Q: What is the target, and where does the binder sit?

A: The target is Rpo11, a subunit of DNA-directed RNA polymerase. The binder, a nanobody, is modelled against a site made of helices, strands and loops.

Q: The target sequence is: MQIVEVIMMKINIIENTKGKLKLEVDTDLAFLNLINDYLWRIKDVDIAAFTRKHPYIATPEIMVKSRNPKKSLLNAVKKIKLDVTSLKKQAERDLAE

The starting nanobody is: QVQLVESGGGLAQAGGSLRLSCAASGRPLSGFSVAWFRQPPGKEREFVAAGNPSGDSTYYADSVKGRFTISRDNAKNTVYLQMNSLKPEDTAVYYCAAYEKGSDSSGPGSIYWGQGTQVTVSS

Predicted starting complex, target first:
């Protein structure tokens, strides 16, 4: 089992085959919904989905189908980071006295 | 730009079938990926099914695989969800979504949501 630790979550690879990546991601479903929405808007992403086998206990899973699913996921995360940074800068301007 | 209206929900008996429709207006869905989500009572919205623009790549949540089928009719600008072998746990508000891809020149893609249709499955 490979664990890649990110600031607020842990990731385990469930499936990594040609054109398909499925991960367990230890985070809340709202954040997975956000990642999923960004993935669907990436040009080469064919399908993006997330599920949870057991609503109270199981770690949520995210699945990506594309020519290069790892790159697709990283691109989606990169776009999230850019939008959050942009929001922070806008808030700093608009909320300044 | 794109308006989505779901229909075909209602009351069904366990083991029965329903077919949901998601009619789009404003722009053709032929270039969009499409998906169905559902929100059970007291739970978060969850993925049900998705299809790419051509319809030759689909994916289903494990809980509905083999029972539900997503399809589309681009001539009618409509997405369908055929729900067979219904179970009480399929009770939810069902939403359709359409995804427009982004590009470097046109900016980020767009997501369009319908307002939902209620499906209730009694035991």

How should I read the results?

A: All structures and binding outcomes here are computed, not measured. Numbering is sequential along each chain, with no antibody scheme, and residues are the binder's unless marked as the target's.

Q: Is Ser33Arg/Ala50Phe/Lys101Trp predicted to strengthen or weaken binding?

A: Predicted to weaken it. Lys101 in CDR3 originally hydrogen-bonds to the backbone of target Trp40 and Val45, while Ser33 in CDR1 and Ala50 in CDR2 graze target Asp46 and Ile47, respectively. The variant has no reliable pose, perhaps because three larger side chains crowd the interface. The start remains the working design.

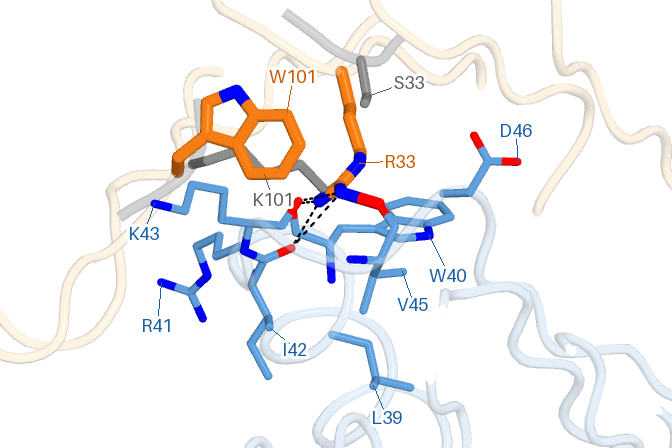
Ser33Arg and Lys101Trp, with old side chains gray and new ones orange, near target Trp40, Val45 and Asp46 in blue. Each close-up shows one of several predicted models, with close polar atoms joined by dashes; the discussion ignores those that don't recur across predictions.

Q: Does Ser33Ala/Ser105Asp bind more tightly than the working design?

A: No, predicted binding is essentially unchanged. Position 33 trades its faint contact with target Asp46 for packing against target Trp40, and position 105 in CDR3 finds no lasting partner as either residue. Neither edit is kept.

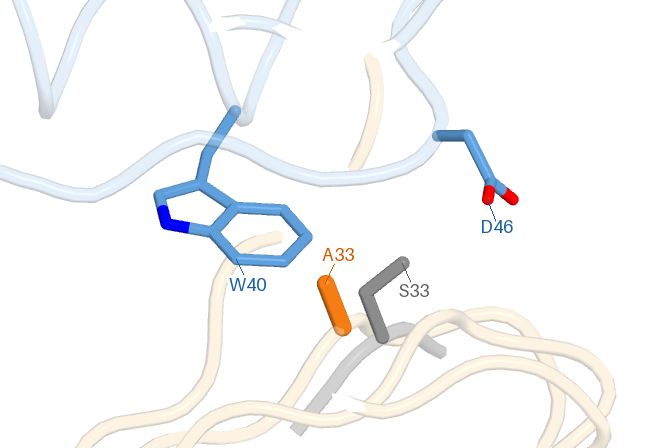
Ser33Ala beside target Trp40 and Asp46.

Q: Does Asp104Ser/Ser105Asp push affinity up or down?

A: Neither direction, the prediction suggests. The negative charge moves one place along CDR3, between positions that make no steady target contact. Framework Lys43 gains a hydrogen bond to target Tyr56 without evident benefit, and the working design stays.

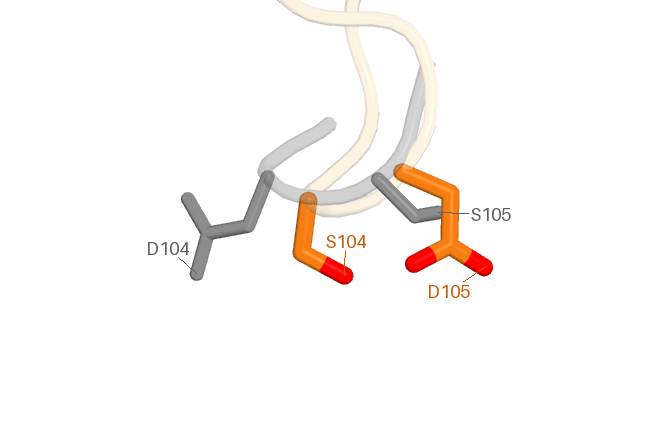
Asp104Ser and Ser105Asp, with no target residue near enough to draw.

Q: So if I introduce Lys101Gly/Gly107Ser/Pro108Ile, does binding go down?

A: No, predicted binding goes up. Where Pro108 has no stable contact, Ile108 lies against target Tyr38, Arg41 and Lys79, whose ring and long carbon stems suit a hydrophobic side chain. Gly101 gives up the lysine's hydrogen bonds, and Ser107 only brushes the target. Gly109 now bonds backbone to backbone with target Arg41. The isoleucine plausibly helps, though this design cannot separate the edits. All three enter the working design.

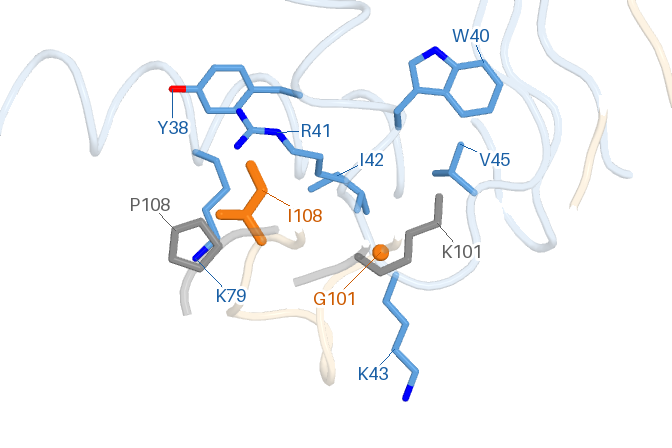
Lys101Gly and Pro108Ile among target Tyr38, Trp40, Arg41 and Lys79.

Q: Does Gly109Glu/Ser110Thr undermine what the working design does well?

A: Yes, it severely undermines predicted binding, and no dependable pose emerges. Ser110 only skims target Arg41, but Gly109 hydrogen-bonds to that residue's backbone. Glycine may permit a loop shape that other residues find difficult. Both edits are dropped.

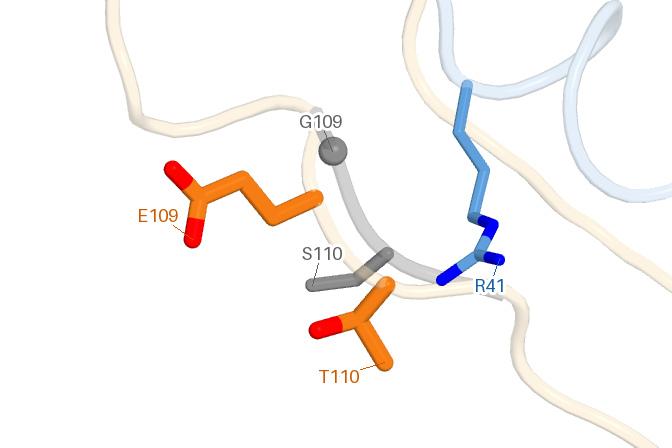
Gly109Glu and Ser110Thr overlaid on the earlier pose, beside target Arg41.

Q: Is Asp104Ser/Ile108Pro/Ser110Tyr expected to strengthen or weaken binding?

A: Expected to weaken it, so it is set aside. Pro108 keeps only a glancing contact with target Lys79, losing the isoleucine's packing. Positions 104 and 110 also lose light contacts with target Lys43 and Arg41, respectively. The lost packing seems the likeliest cause.

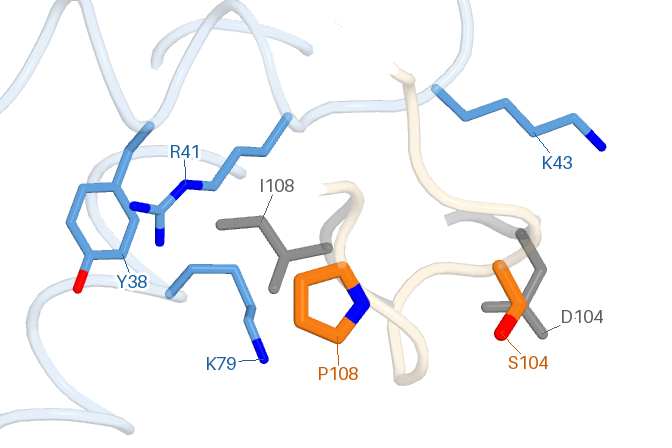
Ile108Pro and Asp104Ser with target Tyr38, Arg41, Lys43 and Lys79.

Q: Does Ser57Glu/Ile108Asn/Ile111Trp bind more tightly?

A: No; predicted binding is far weaker, with no trustworthy pose. In the working design, which stands, Ser57 in CDR2 hydrogen-bonds to target Lys65, and both isoleucines rest against target Arg41. Making one polar and the other much bulkier may spoil that fit.

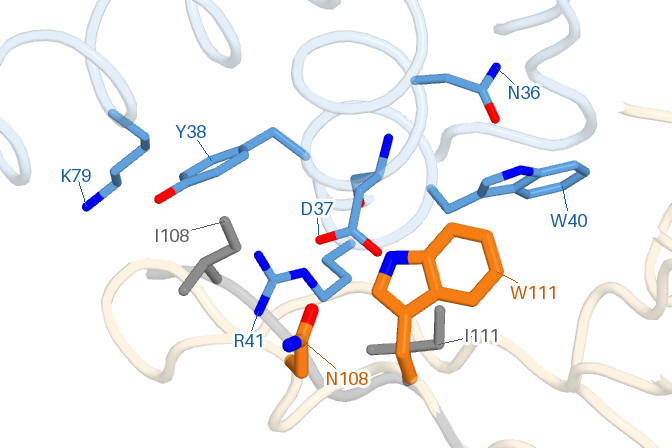
Ile108Asn and Ile111Trp laid onto the earlier pose, near target Asp37, Tyr38 and Arg41.

Q: Would Asn52Ser/Gly109Asp/Ser110Arg move affinity up or down?

A: Sharply down in the prediction, so it is discarded. The edits replace Asn52, which lies against target Asp46, and again alter the glycine bonded to target Arg41. The variant cannot be placed reliably, so a distorted CDR3 is only an inference.

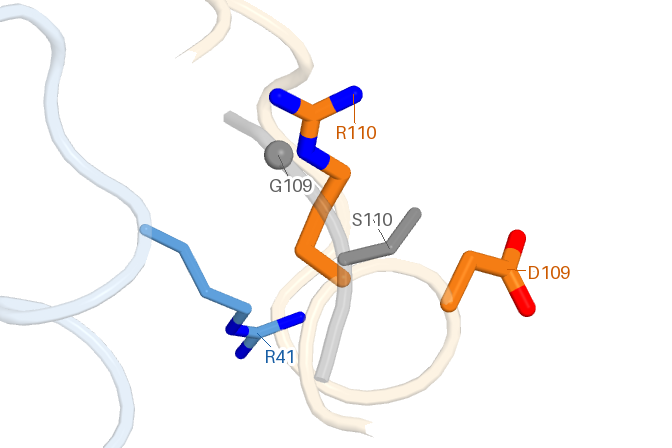
Gly109Asp and Ser110Arg superimposed on the earlier pose, next to target Arg41.

Q: If I introduce Gly51Leu/Ser105Asp/Ile111Ser, does binding drop?

A: No, predicted binding rises greatly. Ser111 still sits against target Arg41 and adds a hydrogen bond to target Asp37, which isoleucine's side chain cannot make. Asp105 forms a salt bridge with target Lys71, absent in earlier designs with this edit, so the surrounding loop probably matters. Leu51 in CDR2, like the glycine, hardly reaches target Ile47, but neighbouring Asn52 and Pro53 gain packing on target Ile47 and Asp46, respectively. Framework Arg45 also meets target Asn33. The three edits share the credit and carry forward.

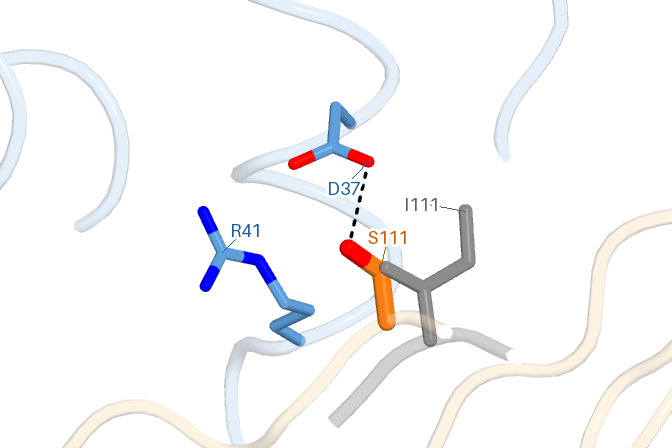
Ile111Ser with target Asp37 and Arg41.

Q: Does Asp104Arg/Ile108Thr undermine this working design?

A: Yes, predicted binding suffers badly, and the edits are rejected. The smaller, more polar Thr108 retains target Arg41 and Lys79 but loses target Tyr38. Arg104 gives up a slight contact with target Lys43, possibly through charge repulsion, and framework Arg45 loses its hold on target Asn33.

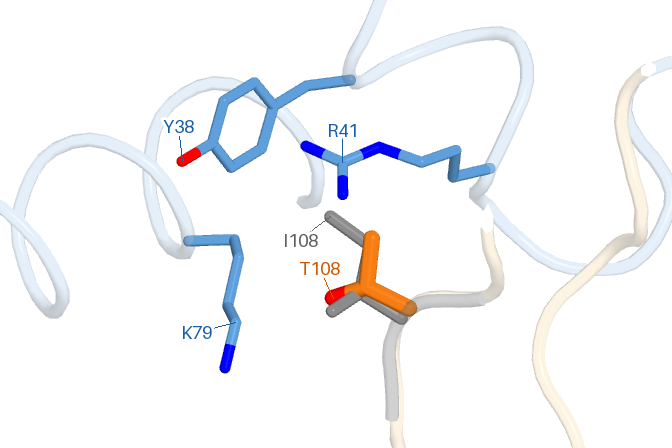
Ile108Thr beside target Tyr38, Arg41 and Lys79.

Q: Is Ser33Trp/Pro53Val/Tyr99Trp predicted to strengthen or weaken binding?

A: Predicted to weaken it greatly, leaving no credible pose. Before the edits, Ser33 and CDR3's Tyr99 both lean on target Trp40, and Pro53 on target Asp46. There may be too little room for two more tryptophans there. Nothing is kept.

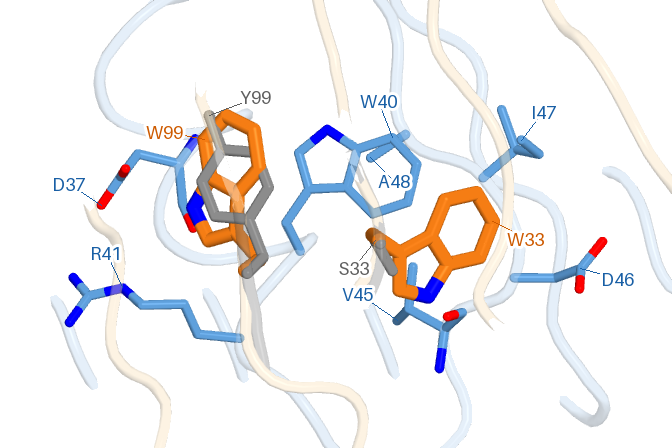
Tyr99Trp and Ser33Trp placed on the earlier pose, near target Asp37, Trp40 and Asp46.

Q: Does Phe32Ala/Ser33Ala bind more tightly than the working design?

A: Yes, it is predicted to bind more tightly, and both CDR1 edits carry forward. Position 32 has no steady target contact either way, and Ala33 meets target Trp40 as the serine does. A methyl group suits an aromatic ring, but the contacts do not explain the gain.

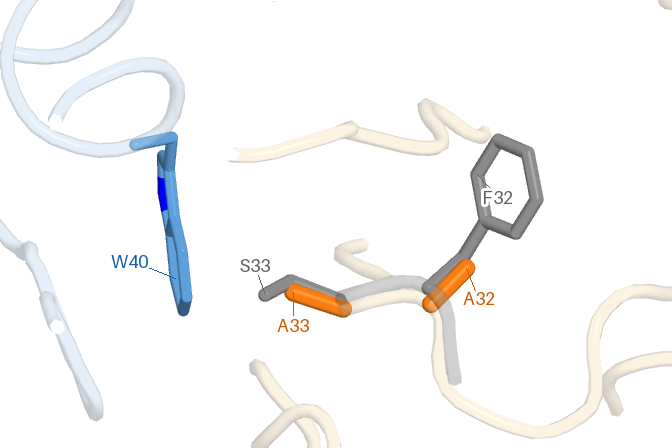
Ser33Ala and Phe32Ala with target Trp40.

Q: Which way does Gly102Val/Ser103Thr/Ser111Pro push affinity?

A: Far down, as modelled, with no settled pose. Gly102 bonds to the backbone of target Arg41, and Ser103 brushes target Lys43; branched side chains may strain this stretch. Proline also removes the hydroxyl available to target Asp37. The working design stays.

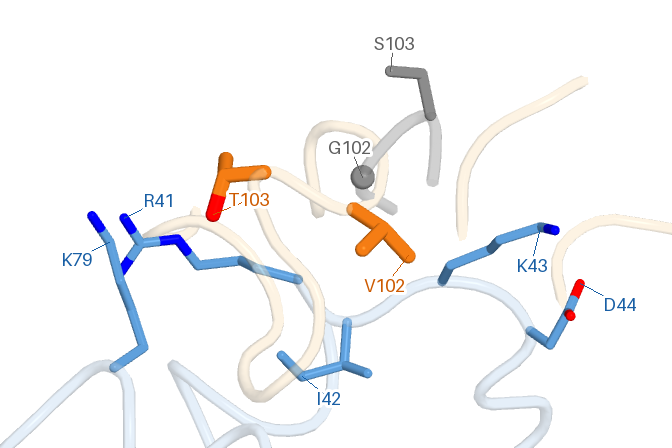
Gly102Val and Ser103Thr overlaid on the earlier pose, by target Arg41, Ile42 and Lys43.

Q: And with Ala33Ser/Ser103Asn/Gly109Arg, does binding go down?

A: Yes, predicted binding drops steeply, so these edits are left out. Positions 33 and 103 keep their contacts, and Arg109 even adds hydrogen bonds to the backbone of target Trp40, Lys43 and Val45. However, Gly102 loses its bond to target Arg41, while Phe37 and Pro53 lose packing on target Phe50 and Asp46. Accommodating the arginine may cost more than its new bonds repay.

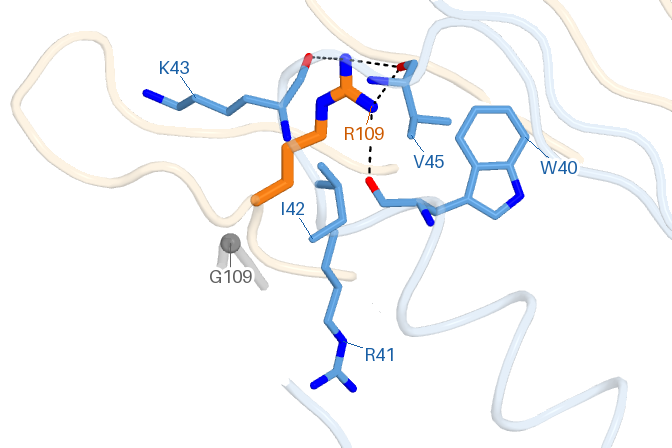
Gly109Arg among target Trp40, Arg41, Lys43 and Val45.

Q: Does Leu51Gly/Gly101Lys/Ser111Ile undermine the working design?

A: Yes, these reversions heavily undermine computed binding and are not adopted. Lys101 again hydrogen-bonds to the target's backbone, but Ile111 loses the bond to target Asp37. Framework contacts with target Leu29 and Asn33 are lost, and Asp105 sits near the like charge of target Asp44. The interface seems to shift unfavorably.

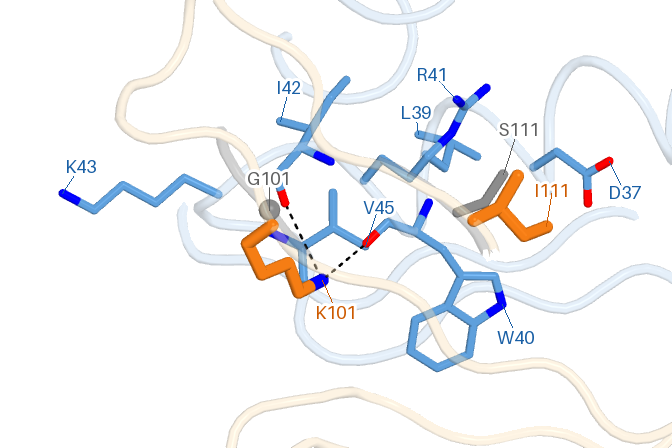
Gly101Lys and Ser111Ile with target Asp37, Trp40, Arg41 and Val45.

Q: Should Tyr99Phe/Ile108Pro strengthen or weaken binding?

A: It is predicted to weaken it greatly. Phe99 keeps target Trp40 and also meets target Asp37. Pro108 holds target Arg41, Ile42 and Lys79 but, like threonine earlier, misses target Tyr38, which suggests that reaching this ring matters. Some framework packing goes too, and neither edit stays.

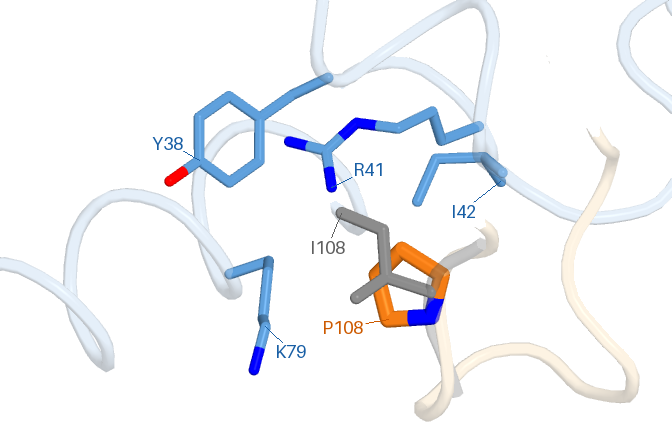
Ile108Pro beside target Tyr38, Arg41, Ile42 and Lys79.

Q: Does Leu51Asp/Ser57Thr/Ser111Tyr give tighter binding?

A: No; modelled binding is much weaker, the pose is uncertain, and the design is dropped. Leu51 and Ser57 only graze target Ile47, whereas Ser111 bonds to target Asp37. Tyrosine may be too large for that spot, and a charge at 51 could unsettle CDR2.

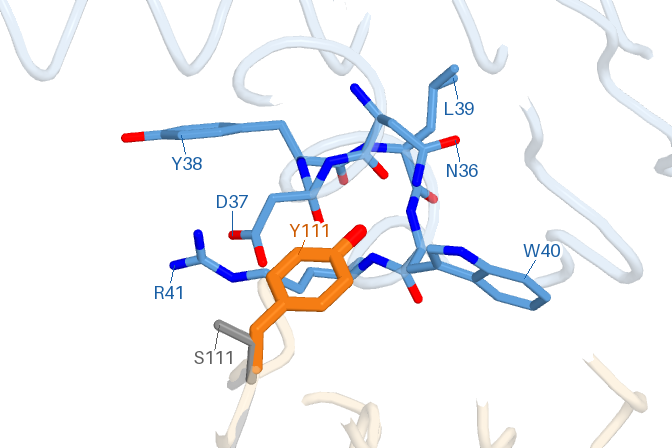
Ser111Tyr laid onto the earlier pose, near target Asp37, Trp40 and Arg41.

Q: Does Gly102Tyr/Ile108Tyr/Gly109Gln send affinity up or down?

A: Far down, by prediction, with no convincing pose. Both glycines bond to the backbone of target Arg41, and Ile108 lies against the same residue. Enlarging all three probably keeps CDR3 from fitting around it, so the working design stands.

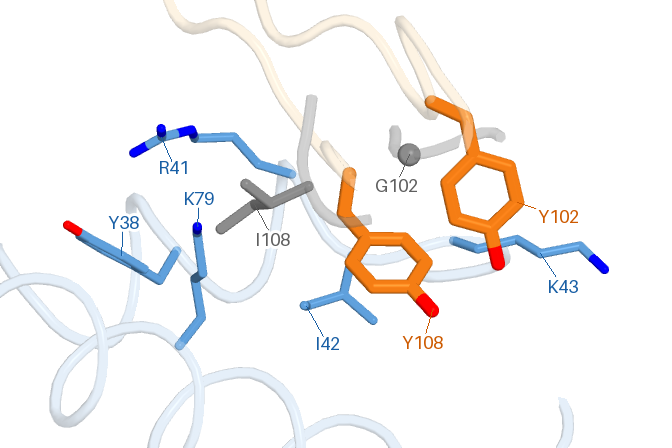
Ile108Tyr and Gly102Tyr superimposed on the earlier pose, with target Tyr38, Arg41 and Lys79.

Q: Which design is best overall?

A: The one carrying Phe32Ala/Ser33Ala/Gly51Leu/Lys101Gly/Ser105Asp/Gly107Ser/Pro108Ile/Ile111Ser. It has a confidently modelled interface and is predicted to bind far better than the start.

Its sequence is: QVQLVESGGGLAQAGGSLRLSCAASGRPLSGAAVAWFRQPPGKEREFVAALNPSGDSTYYADSVKGRFTISRDNAKNTVYLQMNSLKPEDTAVYYCAAYEGGSDDSSIGSSYWGQGTQVTVSS

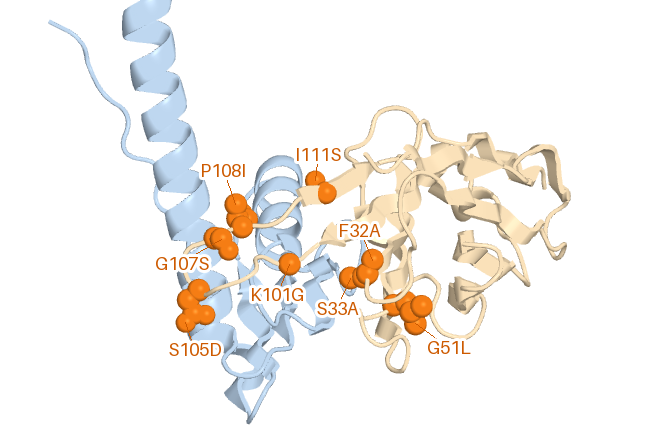
The whole final complex, with the target pale blue, the binder pale orange and side chains that differ from the start as orange spheres.

Q: What does this target want from a binder?

A: The predictions favor a CDR3 fitted closely around target Arg41: glycines at 102 and 109 for backbone hydrogen bonds, a hydrophobic isoleucine at 108 reaching target Tyr38, a small hydroxyl at 111 for target Asp37, and an acid at 105 for target Lys71. They also favor small residues at 33 and 50, alongside Tyr99, against target Trp40. Asn52, Pro53 and Tyr59 cover the target strand around Asp46 and Ile47, while framework Phe37 and Phe47 meet target Phe50, and Arg45 bonds to target Asn33.

They disfavor bulk at 33 or 111, replacing Gly102 or Gly109, and proline or polar residues at 108. Because the edits come in groups, each single-position preference remains an inference.